The binder covered a surface of an AraC-type DNA-binding domain-containing protein from Ruminococcus, where strands rich in histidine and aromatic residues lay beside a helix and its adjoining loop.

Target sequence: MRMDELGYHHRHGLDFNIERPQGAGDWLLLLIKTPAIFQIEGEEIHATAGSYILYTSEYPQFYRTDPKHGEYIDDWMHFGPDEQEQALIKHYEIPLNKPVCLGDITGLSMLMRTMCHEFYSAHTHRVDTVNAYFHILLNKLHEQLESLAPVSVFSESNYGERLMWIRECIFRRQGYTWNIDDMAADLSLSRSRFQHLYSETFGTSVTQDIITSRIQFATELLKNPEIPIEKVAEMCGYASASYFIRQFKEQTGSTPSQFRKKI

Starting minibinder, 81 residues: MREYNEQARELLEQAIELLRELGFSDDEIWEIIEELQNYRGKTFDYLRDYIIRKVGSEDTPELNELFFLLFNFSFSIHGRH

Co-folded model of the target and the binder:
Amino acid sequence: MRMDELGYHHRHGLDFNIERPQGAGDWLLLLIKTPAIFQIEGEEIHATAGSYILYTSEYPQFYRTDPKHGEYIDDWMHFGPDEQEQALIKHYEIPLNKPVCLGDITGLSMLMRTMCHEFYSAHTHRVDTVNAYFHILLNKLHEQLESLAPVSVFSESNYGERLMWIRECIFRRQGYTWNIDDMAADLSLSRSRFQHLYSETFGTSVTQDIITSRIQFATELLKNPEIPIEKVAEMCGYASASYFIRQFKEQTGSTPSQFRKKI
Amino acid sequence: MREYNEQARELLEQAIELLRELGFSDDEIWEIIEELQNYRGKTFDYLRDYIIRKVGSEDTPELNELFFLLFNFSFSIHGRH
């Protein structure tokens, strides 16, 4: 394949809007990290965070920030696949020119980051190494499409960066239901080893960070007096309003109702 | 200097610091930033070759970090996607 350009974790505000009625002239892979709005064949499609789209070179491209979320974040890659690679994409039956929800794209996104580091390097074999990573990316994308389960890609030297990425996701994906065993599995670690490394790296437990993220989200929701306390609990990922109220008080010193009165 | 978003500003500040540590003058740093702001065609290939030649080495951790910072800064302000 020919790599033209790529980027990792690029942020944009409300004004982000791409309009390419004749395509980009090369293929484009997007890993969508925030909700985004697409126009495809005259229809408006709302893609969730954790989606991908693989555009062919001449397919019309229309995508923008979802104004309800206020920012657009993706990983992206402009490239030219060779005939063998195009045949492989077809053989894998990888969906083209439409957004598809994958769910947890952390593994694919880390692979994109690794490709970005290699492509912009001065390494002697950077071109061939990027091509090898591209074939791994296709295999991992196909595996995730087939199973609808997260893929695992990791570097032996990168636990610190991978843990920082997980922590960013915890505070960014408020209201998401986190599973510690799944986080550990993504790093090919036992639950116990993952929790230990996380605590050593950040000085706090992953469990406490999840709680902190949920309570931060709750305090923002409490600013709207029209949202009942029971609904706030549900939106923050609690199955029980009673449990939410106790944990909120433990974390903030006040019940949700008392906290709301002080705003 | 034009106002950048927070991500672009952080990338640029780190790149400038690393360029100074690698021995670039303020005039040379300004020229590099100007090229990235006015990005046209093969700017990355030109800057990579220029910087390697100026530093007199290649494939060092510091040089590879610099290239990553500069190119991500450029893409953050041009927003091709």
């Amino acid at each position: 394949m020919r790599m033209d350009e790529l980027g990792y974790h690029h942020r944009h505000g409300l004004d982000f809007n791409i309009e390419r009625p004749q395509g980009a002239g090369d293929w484009l892979l997007l890993l969508i990290k925030t909700p985004a709005i697409f126009q495809i064949e005259g229809e408006e499609i709302h893609a969730t965070a954790g989606s991908y789209i693989l555009y062919t070179s001449e397919y019309p491209q229309f995508y923008r920030t979802d104004p309800k979320h206020g920012e657009y974040i993706d990983d992206w890659m402009h490239f030219g696949p060779d005939e063998q690679e195009q045949a492989l994409i077809k053989h894998y039956e990888i969906p083209l020119n439409k957004p598809v929800c994958l769910g947890d794209i952390t593994g694919l996104s880390m692979l994109m980051r690794t490709m970005c580091h290699e492509f912009y390097s001065a390494h002697t074999h950077r071109v061939d190494t990027v091509n090898a990573y591209f074939h791994i990316l296709l295999n991992k994308l196909h595996e995730q499409l087939e199973s609808l389960a997260p893929v695992s890609v990791f570097s032996e030297s990168n636990y610190g960066e991978r843990l920082m990425w997980i922590r960013e996701c915890i505070f960014r994906r408020q209201g998401y239901t986190w599973n510690i065993d799944d986080m550990a599995a993504d790093l090919s670690l036992s639950r116990s080893r993952f929790q230990h490394l996380y605590s050593e790296t950040f000085g706090t437990s992953v469990t406490q960070d999840i709680i902190t993220s949920r309570i931060q989200f709750a305090t923002e929701l409490l600013k709207n007096p029209e949202i009942p306390i029971e609904k706030v609990a549900e939106m923050c990922g609690y199955a029980s309003a009673s449990y939410f109220i106790r944990q909120f008080k433990e974390q903030t010193g006040s019940t949700p109702s008392q906290f709301r009165k002080k705003i | 200097m034009r106002e950048y978003n927070e991500q672009a500003r952080e990338l640029l500040e780190q790149a400038i610091e690393l360029l100074r540590e690698l021995g670039f003058s303020d005039d040379e740093i300004w020229e590099i930033i100007e090229e990235l702001q006015n990005y046209r065609g093969k700017t990355f290939d030109y800057l990579r070759d220029y910087i390697i030649r100026k530093v007199g080495s290649e494939d060092t951790p510091e040089l590879n970090e610099l290239f990553f910072l500069l190119f991500n800064f450029s893409f953050s302000i041009h927003g091709r996607h």

The binder's fourth helix laid F68, F71 and F75 across this surface, against target residues including H117, Y120 and W76. Its tail, R80 and H81, reached onto the strands. Nothing here was measured: structures were predicted, and every binding outcome was inferred from them. Each round mutated the baseline, the best design up to that point.

## Round 1: Q7, F44 and R80

Q7->L, F44->I and R80->D together reduced predicted binding. The variant could not be placed reliably on the target. Of the three original residues, only R80 had held steady contacts, including salt bridges to target E5 and D26. Aspartate probably repelled these acids, although its effect was not isolated.

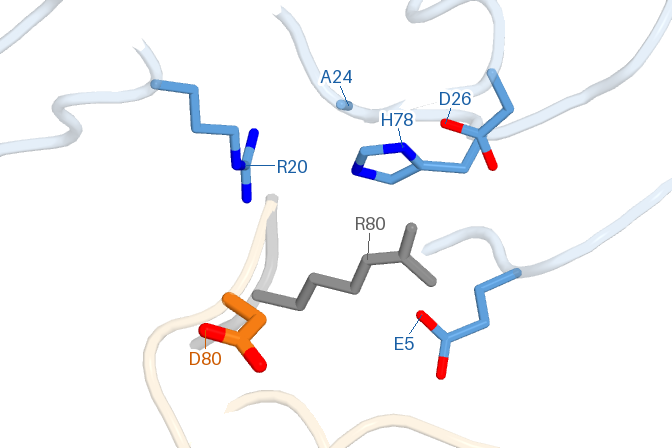
R80->D near target E5, R20, D26 and H78, with the old side chain gray, the new one orange and target residues blue. In every panel, a dashed line is a polar contact in that particular model; the text counts only contacts that most of the models share.

## Round 2: S76

S76->L had a large positive predicted effect and became the baseline. Serine, on helix 4, had lacked a steady partner, whereas leucine rested against target H10. Its larger nonpolar surface plausibly settled the helix onto the strand. Binder N5 and Q7 also gained contacts with target R11.

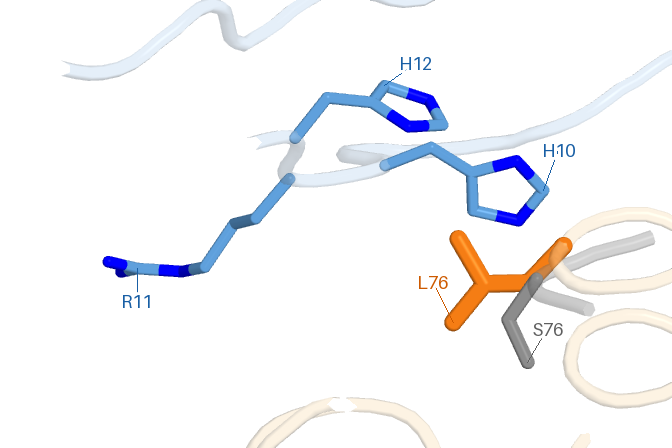
S76->L beside target H10, R11 and H12.

## Round 3: N72

With N72->Q, the design ranked lower. Asparagine on helix 4 had hydrogen-bonded to target H10 and the Y8 backbone while lying against H10 and Y120. Glutamine still bonded to both and reached the target L6 backbone, but leaned on C116 instead. The extra length may have disturbed the surrounding fit.

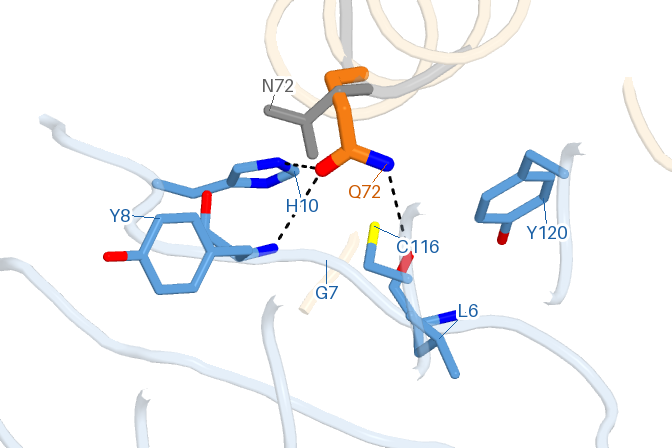
N72->Q near target L6, Y8, H10, C116 and Y120, with the old binder overlaid on the new pose.

## Round 4: F44, N64 and G79

F44->I, N64->D and G79->D sharply reduced predicted binding. Position 44 on helix 3 lost its packing against target Y120, while D64 preserved the hydrogen bond to target H123. D79 only grazed the strands. Blame could not be assigned from this combination alone.

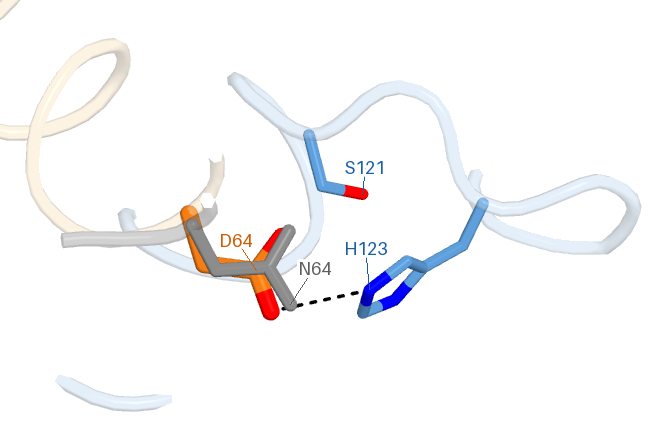
N64->D beside target S121 and H123.

## Round 5: G79

G79->D alone ranked far lower. The tail glycine had brushed target E5 and W76; aspartate pressed against target H12, and binder F68 lost contact with target Y8. The tail may have needed glycine's small size or backbone freedom.

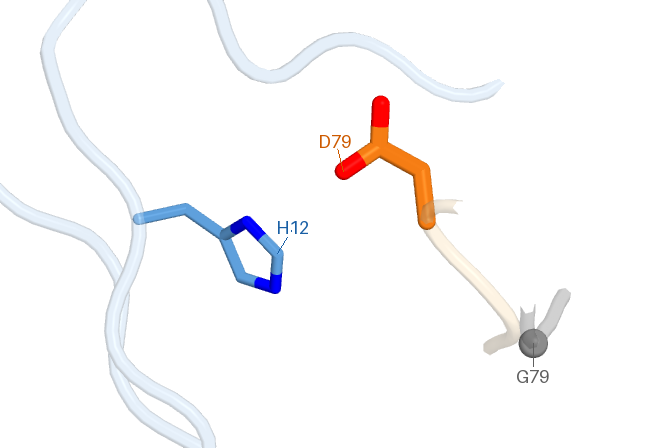
G79->D beside target H12, with the old binder overlaid on the new pose.

## Round 6: L11

The predicted effect of L11->Y was strongly negative. Neither side chain on helix 1 touched the target consistently, so direct contacts offered no explanation. Tyrosine may have disrupted the binder's own packing.

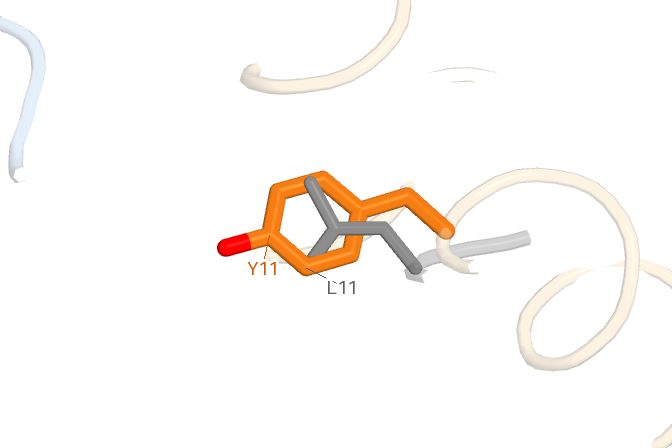
L11->Y, with no target residue close enough to draw.

## Round 7: I52, N72 and H81

Combining I52->T, N72->Q and H81->G greatly reduced predicted binding. Position 52 lost a glancing contact with target A122, and Q72 repeated a mutation already unfavorable alone. G81 kept backbone hydrogen bonds to target R20 and H78 but gave up histidine's packing against target H10, H12, F16 and W76. Its separate cost, if any, was unknown.

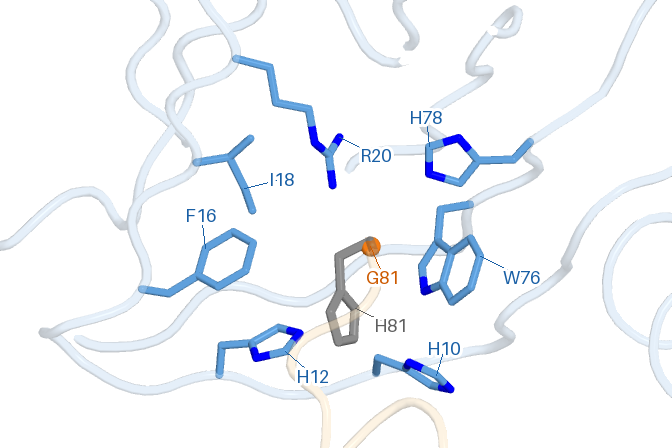
H81->G among target H10, H12, F16, R20, W76 and H78.

## Round 8: Q7, F67 and R80

The variant with Q7->L, F67->L and R80->N ranked far below the baseline. No dependable binding arrangement emerged. Previously, Q7 had bonded to the target backbone at H9 and R11, F67 had met target Y120, and R80 had paired with target E5 and D26. Losing those salt bridges was one possible cause.

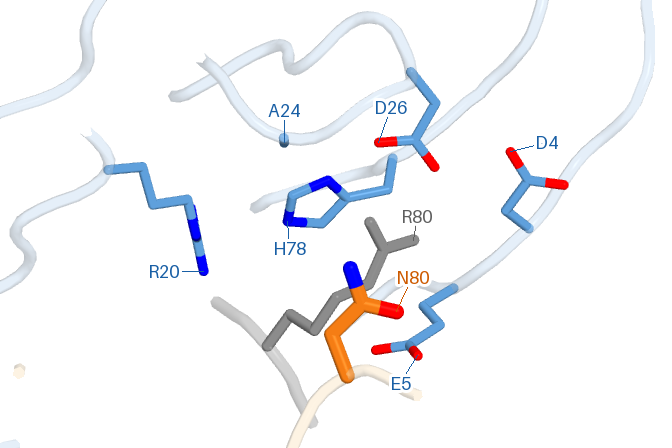
R80->N overlaid on the earlier pose, near target E5, R20, D26 and H78.

## Round 9: F44, I52 and F75

F44->M, I52->T and F75->Y left predicted binding essentially unchanged and were not kept. M44 retained target Y120 and added F119, T52 still skimmed target A122, and Y75 covered target E5, W76 and Y120 as phenylalanine had. The preserved packing probably explained the tolerance.

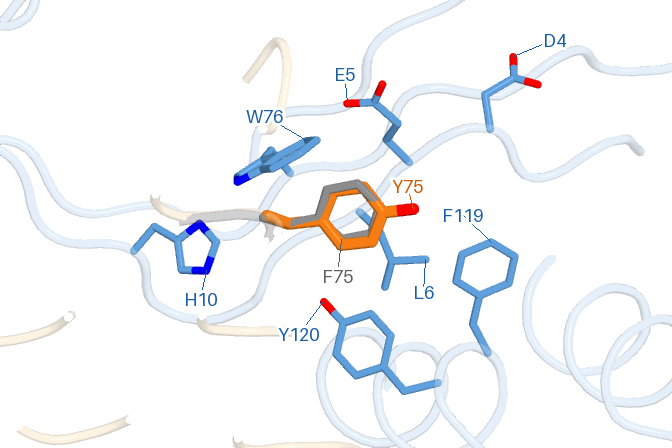
F75->Y near target E5, H10, W76 and Y120.

## Round 10: F68, L76 and G79

F68->I, L76->V and G79->Y had a strongly negative predicted effect. The binder's placement became uncertain. F68 had nestled among target Y8, C116, H117 and Y120, and L76 had covered target H10. Shrinking either, or crowding the tail with tyrosine, could have been responsible.

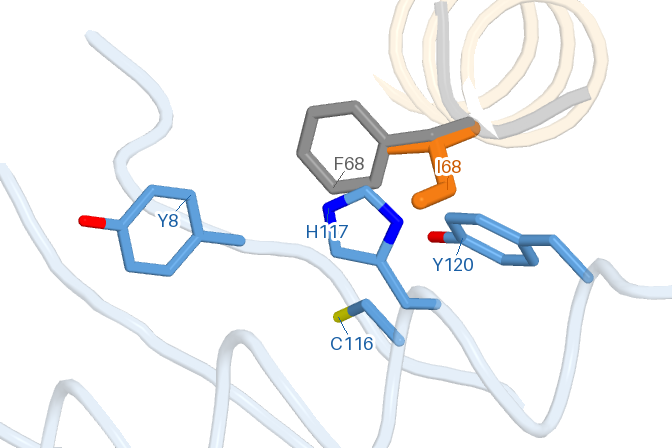
F68->I overlaid on the earlier pose, among target Y8, C116, H117 and Y120.

## Round 11: Q7

After Q7->K, predicted binding fell steeply. Glutamine on helix 1 had hydrogen-bonded to the target backbone and lain against target R11; the lysine variant found no convincing position. A positive charge beside that arginine was a likely liability.

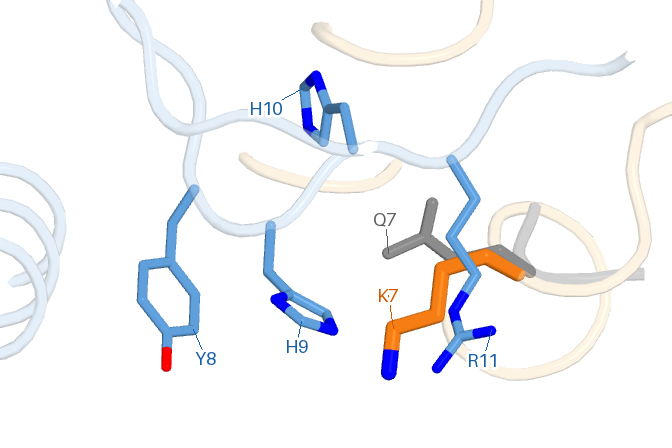
Q7->K overlaid on the earlier pose, beside target Y8, H9, H10 and R11.

## Round 12: F68

F68->L by itself ranked much lower. No reliable complex was predicted. Leucine remained hydrophobic, which suggested that spanning target Y8, C116, H117 and Y120 took the reach and flat face of a phenyl ring.

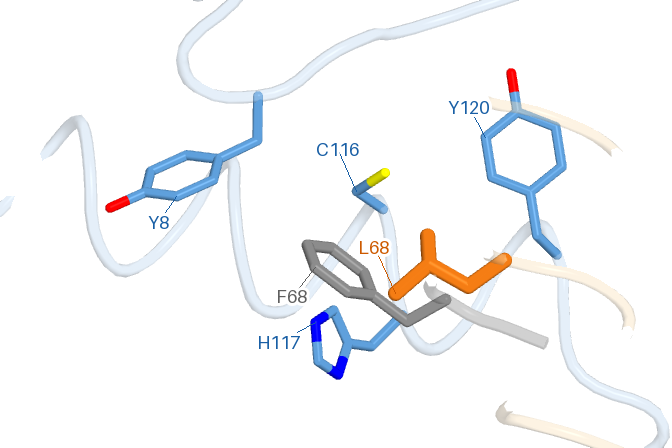
F68->L overlaid on the earlier pose, among target Y8, C116, H117 and Y120.

## Round 13: F68, F75 and L76

F68->V, F75->Y and L76->H severely reduced predicted binding. The new contacts could not be assigned with confidence. Removing the ring at 68 was a likely cause, given round 12, though a more polar residue against target H10 may have contributed.

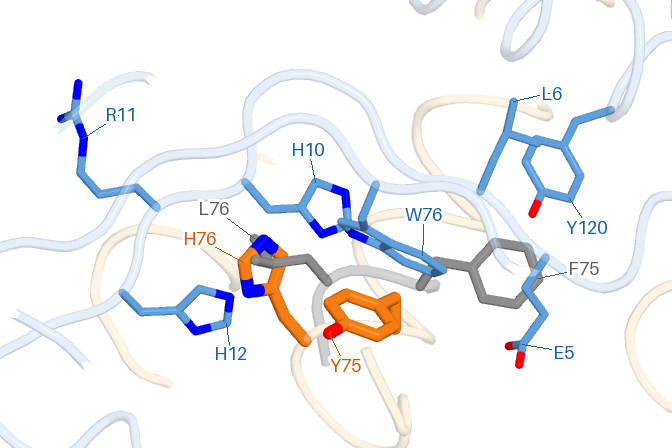
F75->Y and L76->H near target E5, H10, H12, W76 and Y120.

## Round 14: I52, F68 and R80

With I52->V, F68->W and R80->M, the design ranked far lower. V52 still grazed target A122, but W68 retained only target H117, hinting that a larger ring fitted poorly. M80 lay against target W76, without arginine's salt bridges. Either loss could have mattered.

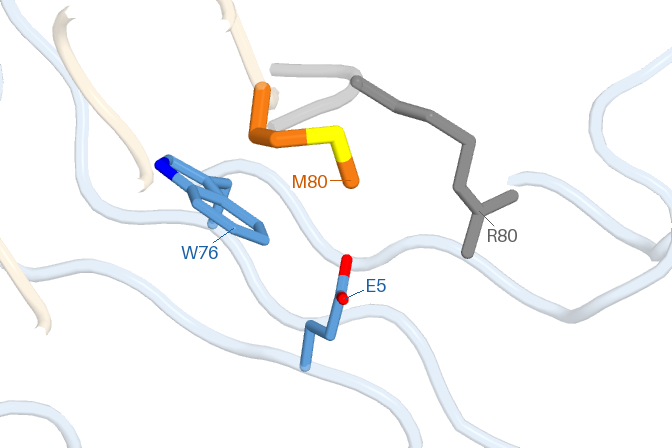
R80->M near target E5 and W76, with the old binder overlaid on the new pose.

## Round 15: Q7, D45 and F75

Q7->F, D45->E and F75->M ranked about level with the baseline, which stayed in place. F7 lost glutamine's hydrogen bonds but still lay against target R11, supporting charge as lysine's problem in round 11. Position 45 shed a faint contact with target R126, and M75 kept target E5 and W76 but not Y120.

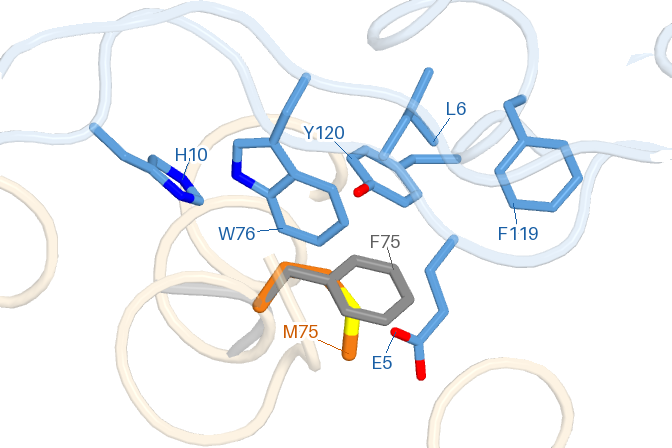
F75->M near target E5, H10, W76 and Y120.

## Round 16: F67, F75 and H81

F67->L, F75->G and H81->G improved predicted binding, and all were carried forward. F67 had met only target Y120, whereas leucine also reached S121 and A122. G75 merely brushed the strands, and G81 kept just a backbone hydrogen bond to target Y63. Elsewhere, binder E10 gained target Y176 and binder F44 gained target F119. Removing bulk may have let the binder reseat, but no single mutation could be credited.

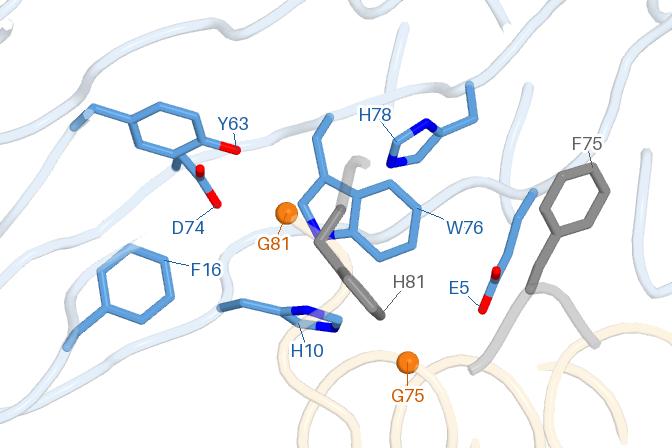
H81->G and F75->G near target E5, H10, F16, Y63, W76 and H78.

## The resulting design

The best design carried F67->L, F75->G, S76->L and H81->G, and ranked far higher than the start.

Its sequence: MREYNEQARELLEQAIELLRELGFSDDEIWEIIEELQNYRGKTFDYLRDYIIRKVGSEDTPELNELLFLLFNFSGLIHGRG

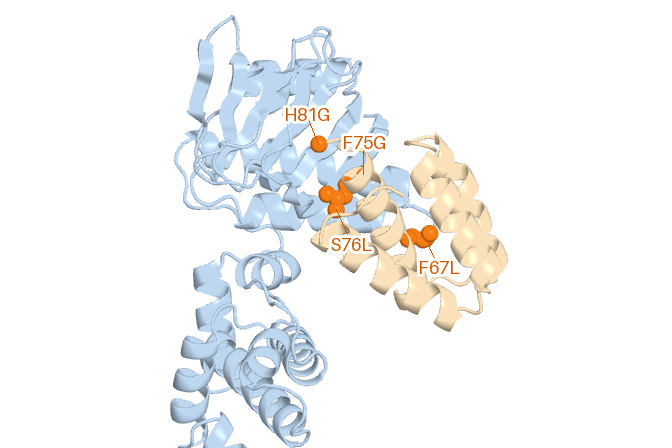
The whole final complex, with the target pale blue, the binder pale orange and side chains that differ from the start as orange spheres.

## What the predictions favored

Binder helix 4 carried much of the modelled interface. Single mutations supported phenylalanine at 68 against target Y8, C116 and H117, a short amide at 72 bonding to target Y8 and H10, and leucine at 76 over target H10. They also favored retaining binder G79 and L11. Arginine at 80, paired with target E5, appeared valuable, though it was only ever replaced alongside other residues.

Large contacting side chains were not always needed: the predictions favored glycines at binder 75 and 81 in combination with leucine at 67. They argued against lysine at 7 beside target R11, tyrosine at 11, an aliphatic residue at 68, a longer amide at 72 and aspartate at 79. With less certainty, they also disfavored tryptophan at 68 and a neutral or acidic residue at 80.